Minibinder variants against a Flavobacteriaceae tetratricopeptide repeat protein

The target was a tetratricopeptide repeat protein from Flavobacteriaceae, possibly a single domain of it.

Target sequence: MRGFFSNLFRRKIIMAMETVNKRNQGSQSITKHMDEEESLEWCASNAMTSGEFEEAVQRYLELAIKYPWNKGFYLSQVGAGYYYLTEFDKAIAYYLEAKQVGMHAAKMDDNVWEACETQYNNTQNKTDIKKYLEHFPEGSHAQKAQKLLNG

Starting binder: MKDDDLSGSGGKTPKKRFKRFREELRRLHQRVVEVFQKFLEILKEEAEEAKKTLGEDEAKEIIKEYLEIAKEGLEEYLKQAFEEYKRLRKLF

The two are predicted to dock like this:
Amino acid sequence: MRGFFSNLFRRKIIMAMETVNKRNQGSQSITKHMDEEESLEWCASNAMTSGEFEEAVQRYLELAIKYPWNKGFYLSQVGAGYYYLTEFDKAIAYYLEAKQVGMHAAKMDDNVWEACETQYNNTQNKTDIKKYLEHFPEGSHAQKAQKLLNG
Amino acid sequence: MKDDDLSGSGGKTPKKRFKRFREELRRLHQRVVEVFQKFLEILKEEAEEAKKTLGEDEAKEIIKEYLEIAKEGLEEYLKQAFEEYKRLRKLF
Repeated sequence: MRGFFSNLFRRKIIMAMETVNKRNQGSQSITKHMDEEESLEWCASNAMTSGEFEEAVQRYLELAIKYPWNKGFYLSQVGAGYYYLTEFDKAIAYYLEAKQVGMHAAKMDDNVWEACETQYNNTQNKTDIKKYLEHFPEGSHAQKAQKLLNG
Repeated sequence: MKDDDLSGSGGKTPKKRFKRFREELRRLHQRVVEVFQKFLEILKEEAEEAKKTLGEDEAKEIIKEYLEIAKEGLEEYLKQAFEEYKRLRKLF
């Protein structure tokens, strides 16, 4: 009797998951639970999408310390969190640190440029553009940066 | 309203990449919330049915099993969601 109720309930739970998200990887071997790093990273990602950027920064900094093998990605997320907080100098610093420890250089080029350009648009201070060129003198945005300095 | 500020050519590189990543990640988080909400609705309905069928004392033990099943289902779904999130991380 008890097994009947539990088995029916279990089937309803499975059907609800299938309705919301169709699985395409049913043949792959997957562990059933997130480990500690994955759980903490999920929490940090949720803070980012919820607009809790101060929490996100704190969580990603802790991840970068505790799991140094993924440090580059976590530091890049710290940079993004500071970017959304409009703390652009901090964003740039963390993007550059992420690049230094192996995060994809072309993506950090773009991220640093966006922070520098946004700051320049707010301040009209060419020092913000010069900062980009100091780190990416032949970067993807270097020609645009040079034009802004000379104009 | 927000798109008016991004209509220029300057919004086609890192800002677009962030926007895409955040939008897809937000949708993934929303699906997890939806699964959780469906589990709560199923739990509410099945707990009420168990109470009517078995009485409150016997239904308590069935409801404990429901909670454990729902928790395990949610944990499994979260792991699958995290595997999808790992693919989204490549966009950043």

All structures and outcomes here were computed, and none was measured in an assay.

The first variant was M1I+D3F+K79G+R89K. Binder M1 and D3 had no stable contacts, K79 lay along target T31 to M34, and K79 and R89 formed salt bridges with target E38 and E41, respectively. The variant was predicted to outperform the starting binder and became the working design. F3 reached target Y84, K89 kept its bridge, and G79 gave up most of the lysine's contacts. Removing that side chain may have let binder E76 approach target T31.

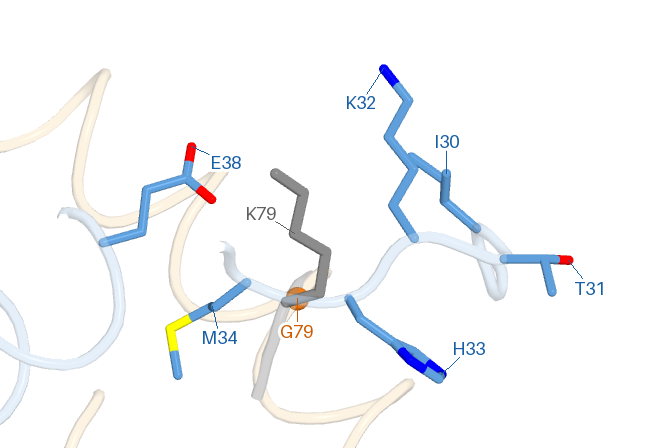
K79G beside target I30 to M34 and E38, with the old side chain gray, the new one orange and target residues blue. The close-ups each come from a single predicted structure, whose polar contacts are dashed; a bond that most other predictions lack is treated as absent in the text.

In F21S+E65N, binder F21 had grazed target Q77, and E65 had hydrogen-bonded to target S6. These mutations sharply decreased predicted affinity and were dropped. The complex could not be modelled reliably, leaving the cause uncertain.

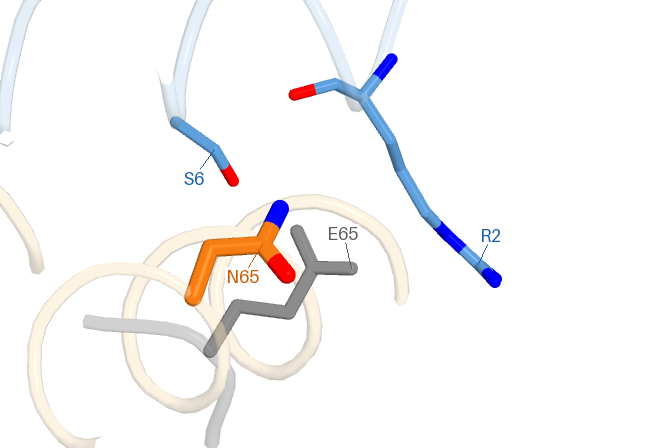
E65N overlaid on the earlier pose, near target R2 and S6.

V32E+Y66M replaced binder residues resting against target W42 (V32) and F5 and F9 (Y66). The pair greatly reduced predicted affinity and was discarded. No dependable pose emerged, but a charge beside tryptophan and the loss of an aromatic ring could each have disturbed hydrophobic packing.

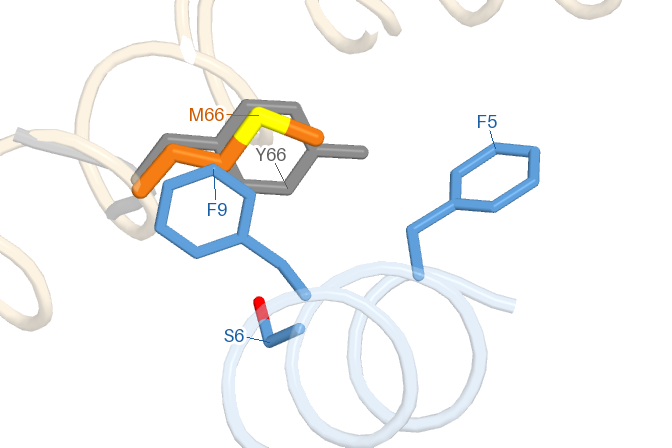
Y66M overlaid on the earlier pose, near target F5, S6 and F9.

Next came F3D+R17K+I62Y+K89I. Binder F3 had touched target Y84, I62 had met target R2 and F5, and R17 and K89 had paired with target D110 and E41. The variant fell far below the working design in the prediction. The pose shifted, and of the new residues only Y62 held its contacts. The lost salt bridges may have contributed.

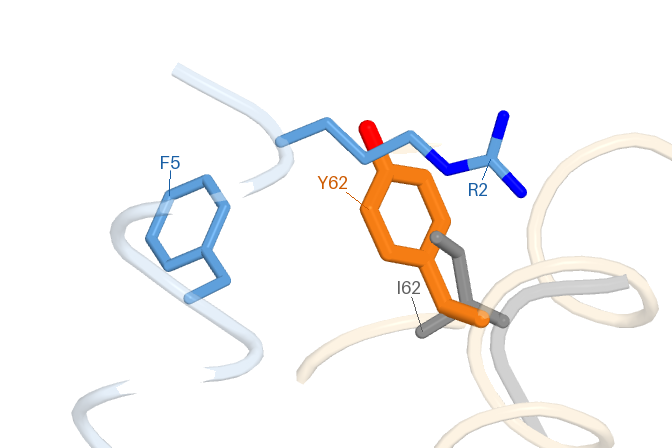
I62Y near target R2 and F5, with the old binder overlaid on the new pose.

In I42T+L54F+I62V+K90R, binder I42 had covered target F9, K12 and I13, L54 and I62 had touched target F5, and K90 had made a backbone hydrogen bond to target K107. Introducing these mutations lowered computed affinity steeply. F54 added target M1, but T42 lost F9, V62 lost F5, and R90 only brushed K107. The smaller side chains probably covered those phenylalanines less well.

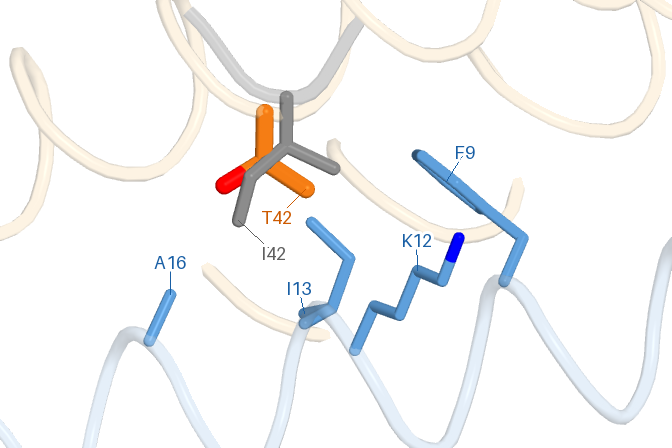
I42T among target F9, K12, I13 and A16.

F18M+E65D changed binder F18, in slight contact with target Y84, N111 and E114, and E65, still bonded to target S6. The pair enhanced predicted affinity and was carried forward. M18 remained peripheral, while D65 kept the hydrogen bond and added a salt bridge to target R2. The shorter acid may have suited both partners, though it was not tested alone.

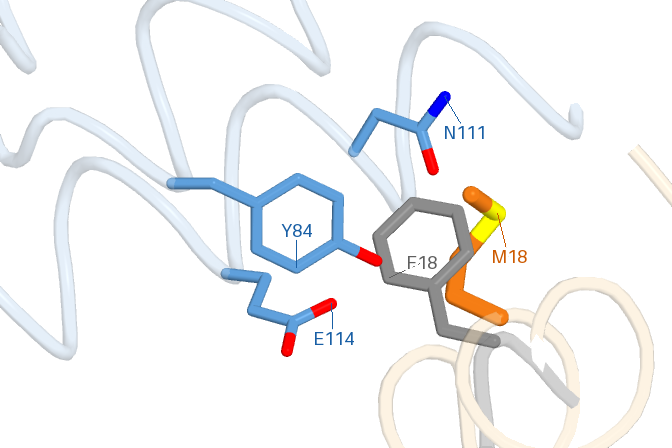
F18M near target Y84, N111 and E114.

In E75Q+E76A+A81F+F92R, binder E75 and E76 had bordered target H33, A81 had sat against target W42, and F92 against target F73, S76 and A80. This variant was predicted to perform much worse than the working design. Its placement was uncertain, but F81 may have crowded W42, and R92 brought charge to a largely nonpolar patch.

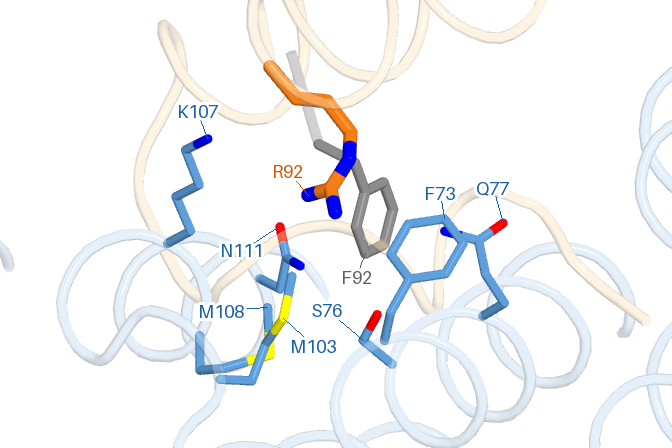
F92R overlaid on the earlier pose, with target residues including F73, S76 and Q77.

L43Y+D65Y+Q80F+E83D altered binder residues touching target F9 (L43), R2 and S6 (D65), Q28 and I30 (Q80), and I30 and K32 (E83). The mutations decreased predicted affinity and were not kept. Y43 and Y65 made only glancing contacts, F80 moved to target N21, and D83 disengaged. Losing the salt bridges to R2 and K32 was a plausible cost.

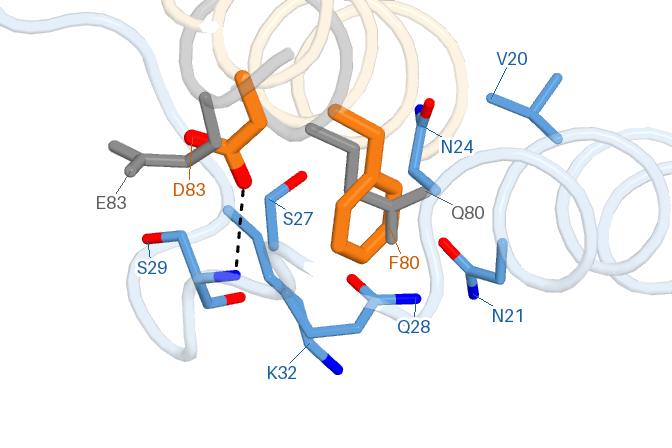
Q80F+E83D with target residues including N21, Q28 and K32.

In H29N+E46D+E76D+E83N, binder H29 had lain against target W42 and hydrogen-bonded to target S45 and N46. Binder E46 and E83 had paired with target K12 and K32, while E76 was marginal. The set strongly reduced modelled affinity and gave no trustworthy structure. Shorter side chains may have fallen short of these partners.

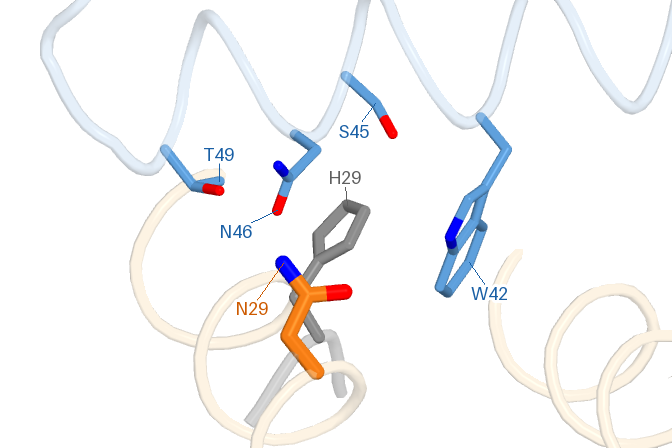
H29N overlaid on the earlier pose, near target W42, S45, N46 and T49.

R17Q+R22K+E34K+F92S changed binder residues engaging target D110 and N111 (R17), the M48 backbone (R22), R23 (E34) and F73 (F92). With these in place, the binder trailed the working design badly in the prediction. The pose was unresolved, though losing arginine's hydrogen bonds, reversing a charge beside R23 or removing the ring could each have mattered.

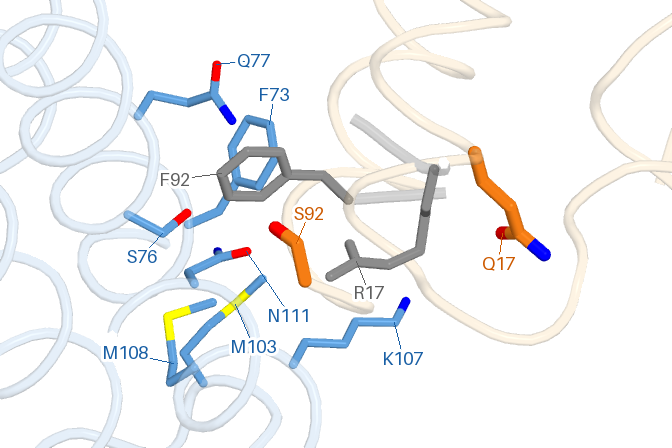
F92S+R17Q overlaid on the earlier pose, with target residues including F73, K107 and N111.

In L43M+E75D+E76P+Q80R, binder L43 had touched target F9, E75 and E76 had bordered target H33, and Q80 had hydrogen-bonded to target Q28. Introducing them decreased computed affinity, so the working design stayed. M43 and D75 kept their partners, P76 met target T31, and R80 bonded to target N21. Proline may have distorted the second helix, and binder R31 and E34 also lost target V20.

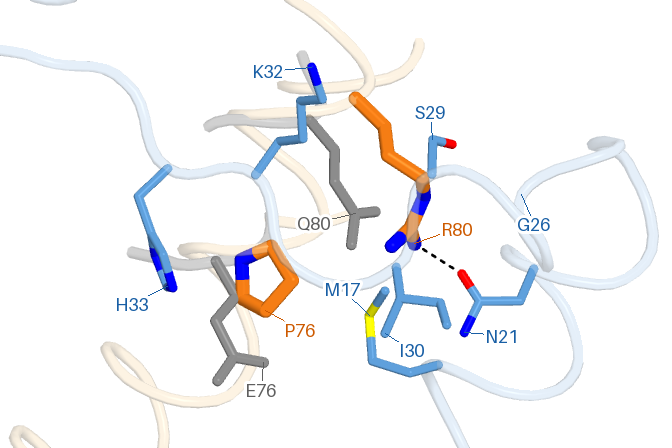
Q80R+E76P with target residues including N21, I30 and H33.

K19D+R26K+V35A+L78K followed. Binder K19 had no steady partner, while R26 touched target T49, V35 target V20, and L78 target M34 and W42. The combination enhanced predicted affinity and became the working design. D19 hydrogen-bonded to target Y84, and binder M18 and R22 gained backbone hydrogen bonds at target Y84 and T49. K26 kept T49, A35 loosened from V20, and K78 retained only M34. The new polar contacts may have outweighed the lost packing.

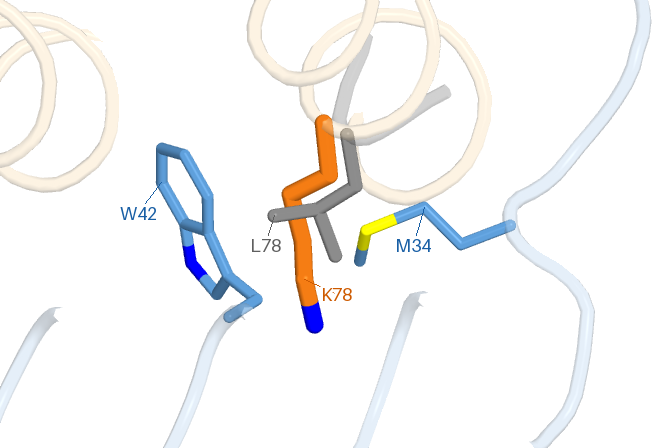
L78K beside target M34 and W42.

In K26N+L28F+E61D+E75P, the original binder residues had contacted target T49, W42, R2 and H33, respectively. The variant was predicted to underperform the working design by a wide margin. No credible complex was obtained, but a helix proline or extra bulk against W42 could have been responsible.

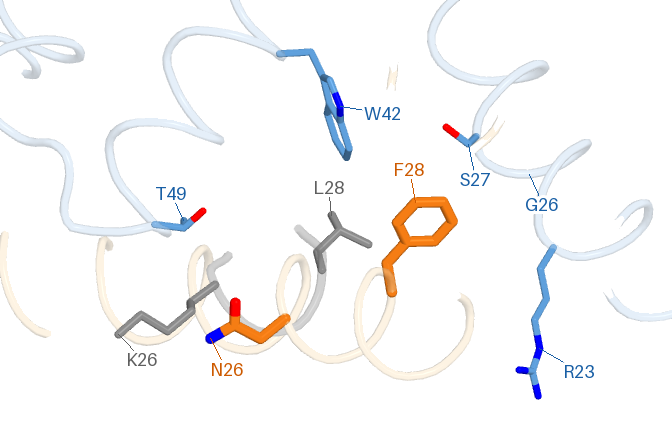
K26N+L28F overlaid on the earlier pose, with target residues including W42 and T49.

F3W+L25H+R31V+I69A changed binder F3, now against target Y120 and L148, and L25, which skimmed target S45 and T49. Binder R31 had bonded to target N21, and I69 had spanned target S6, F9 and R10. These mutations greatly decreased predicted affinity. H25 met T49, but W3 disengaged, V31 shifted to target N24, and A69 lost S6, suggesting a looser fit at several sites.

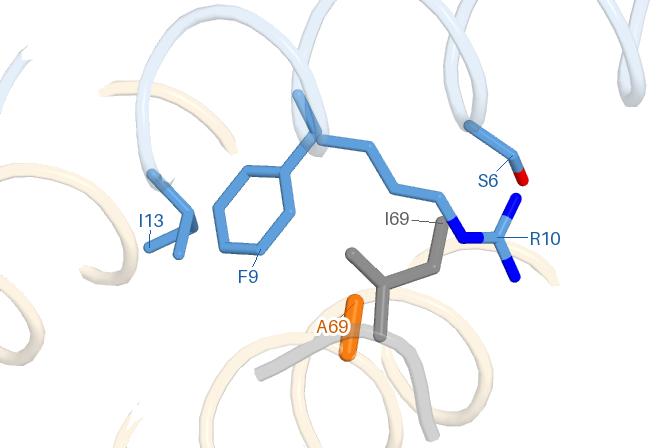
I69A near target S6, F9, R10 and I13.

In R31Q+F36K+Y77T+E84P, binder R31 and Y77 had both contacted target V20 and N21, with Y77 also covering target M17. Binder F36 had no stable target contact, and E84 had little. The set severely reduced modelled affinity and was rejected. With no reliable pose, lost tyrosine packing and a proline-weakened helix remained only possible explanations.

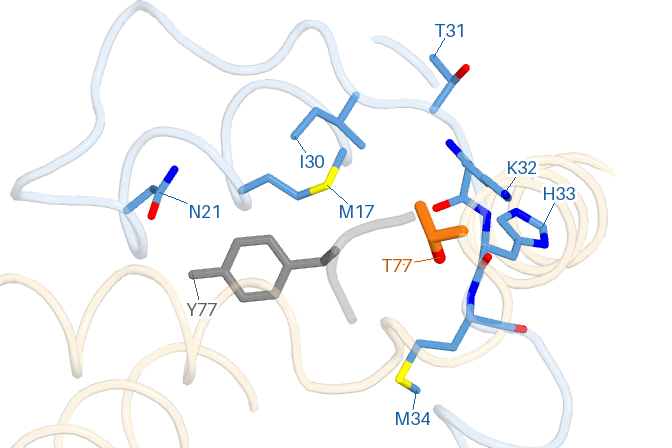
Y77T overlaid on the earlier pose, with target residues including M17 and N21.

I1L+E61D changed binder I1, which lacked a steady contact, and E61, which paired with target R2. The variant matched the working design in the prediction and was not adopted. L1 stayed free and D61 preserved the salt bridge, suggesting that E61D alone did not explain the earlier drop with K26N+L28F+E61D+E75P.

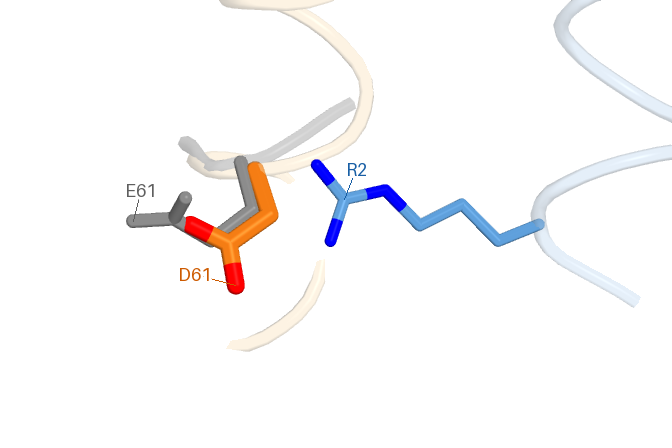
E61D beside target R2.

The best design overall carried M1I+D3F+F18M+K19D+R26K+V35A+E65D+L78K+K79G+R89K. It was predicted to bind far better than the start, with a confidently modelled interface.

Final binder: IKFDDLSGSGGKTPKKRMDRFREELKRLHQRVVEAFQKFLEILKEEAEEAKKTLGEDEAKEIIKDYLEIAKEGLEEYKGQAFEEYKRLKKLF

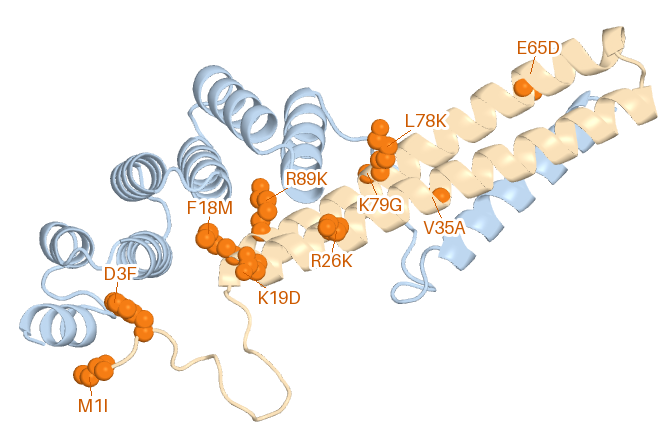
The final complex, with the target pale blue, the binder pale orange and changed side chains as orange spheres.

The predictions favored hydrophobic cover over target F5, F9, I13 and M17, supplied by binder F39, I42, L43, L54, I62, Y66, I69 and Y77. Target W42 was enclosed by binder L28, H29, V32, A81 and F82. Around these patches, the preferred designs placed acids at binder 61 and 65 for target R2 and at 46 for target K12, and a base at 89 for target E41. Binder R17, D19, R22 and H29 supplied hydrogen bonds to target N111, Y84, the M48 and T49 backbone, and S45.

Because mutations were always combined, individual effects remained inferences. The predictions generally disfavored shrinking the residues over target F5 and F9, adding bulk or an acid against target W42, removing the favored salt bridges, and putting proline in the binder's second helix.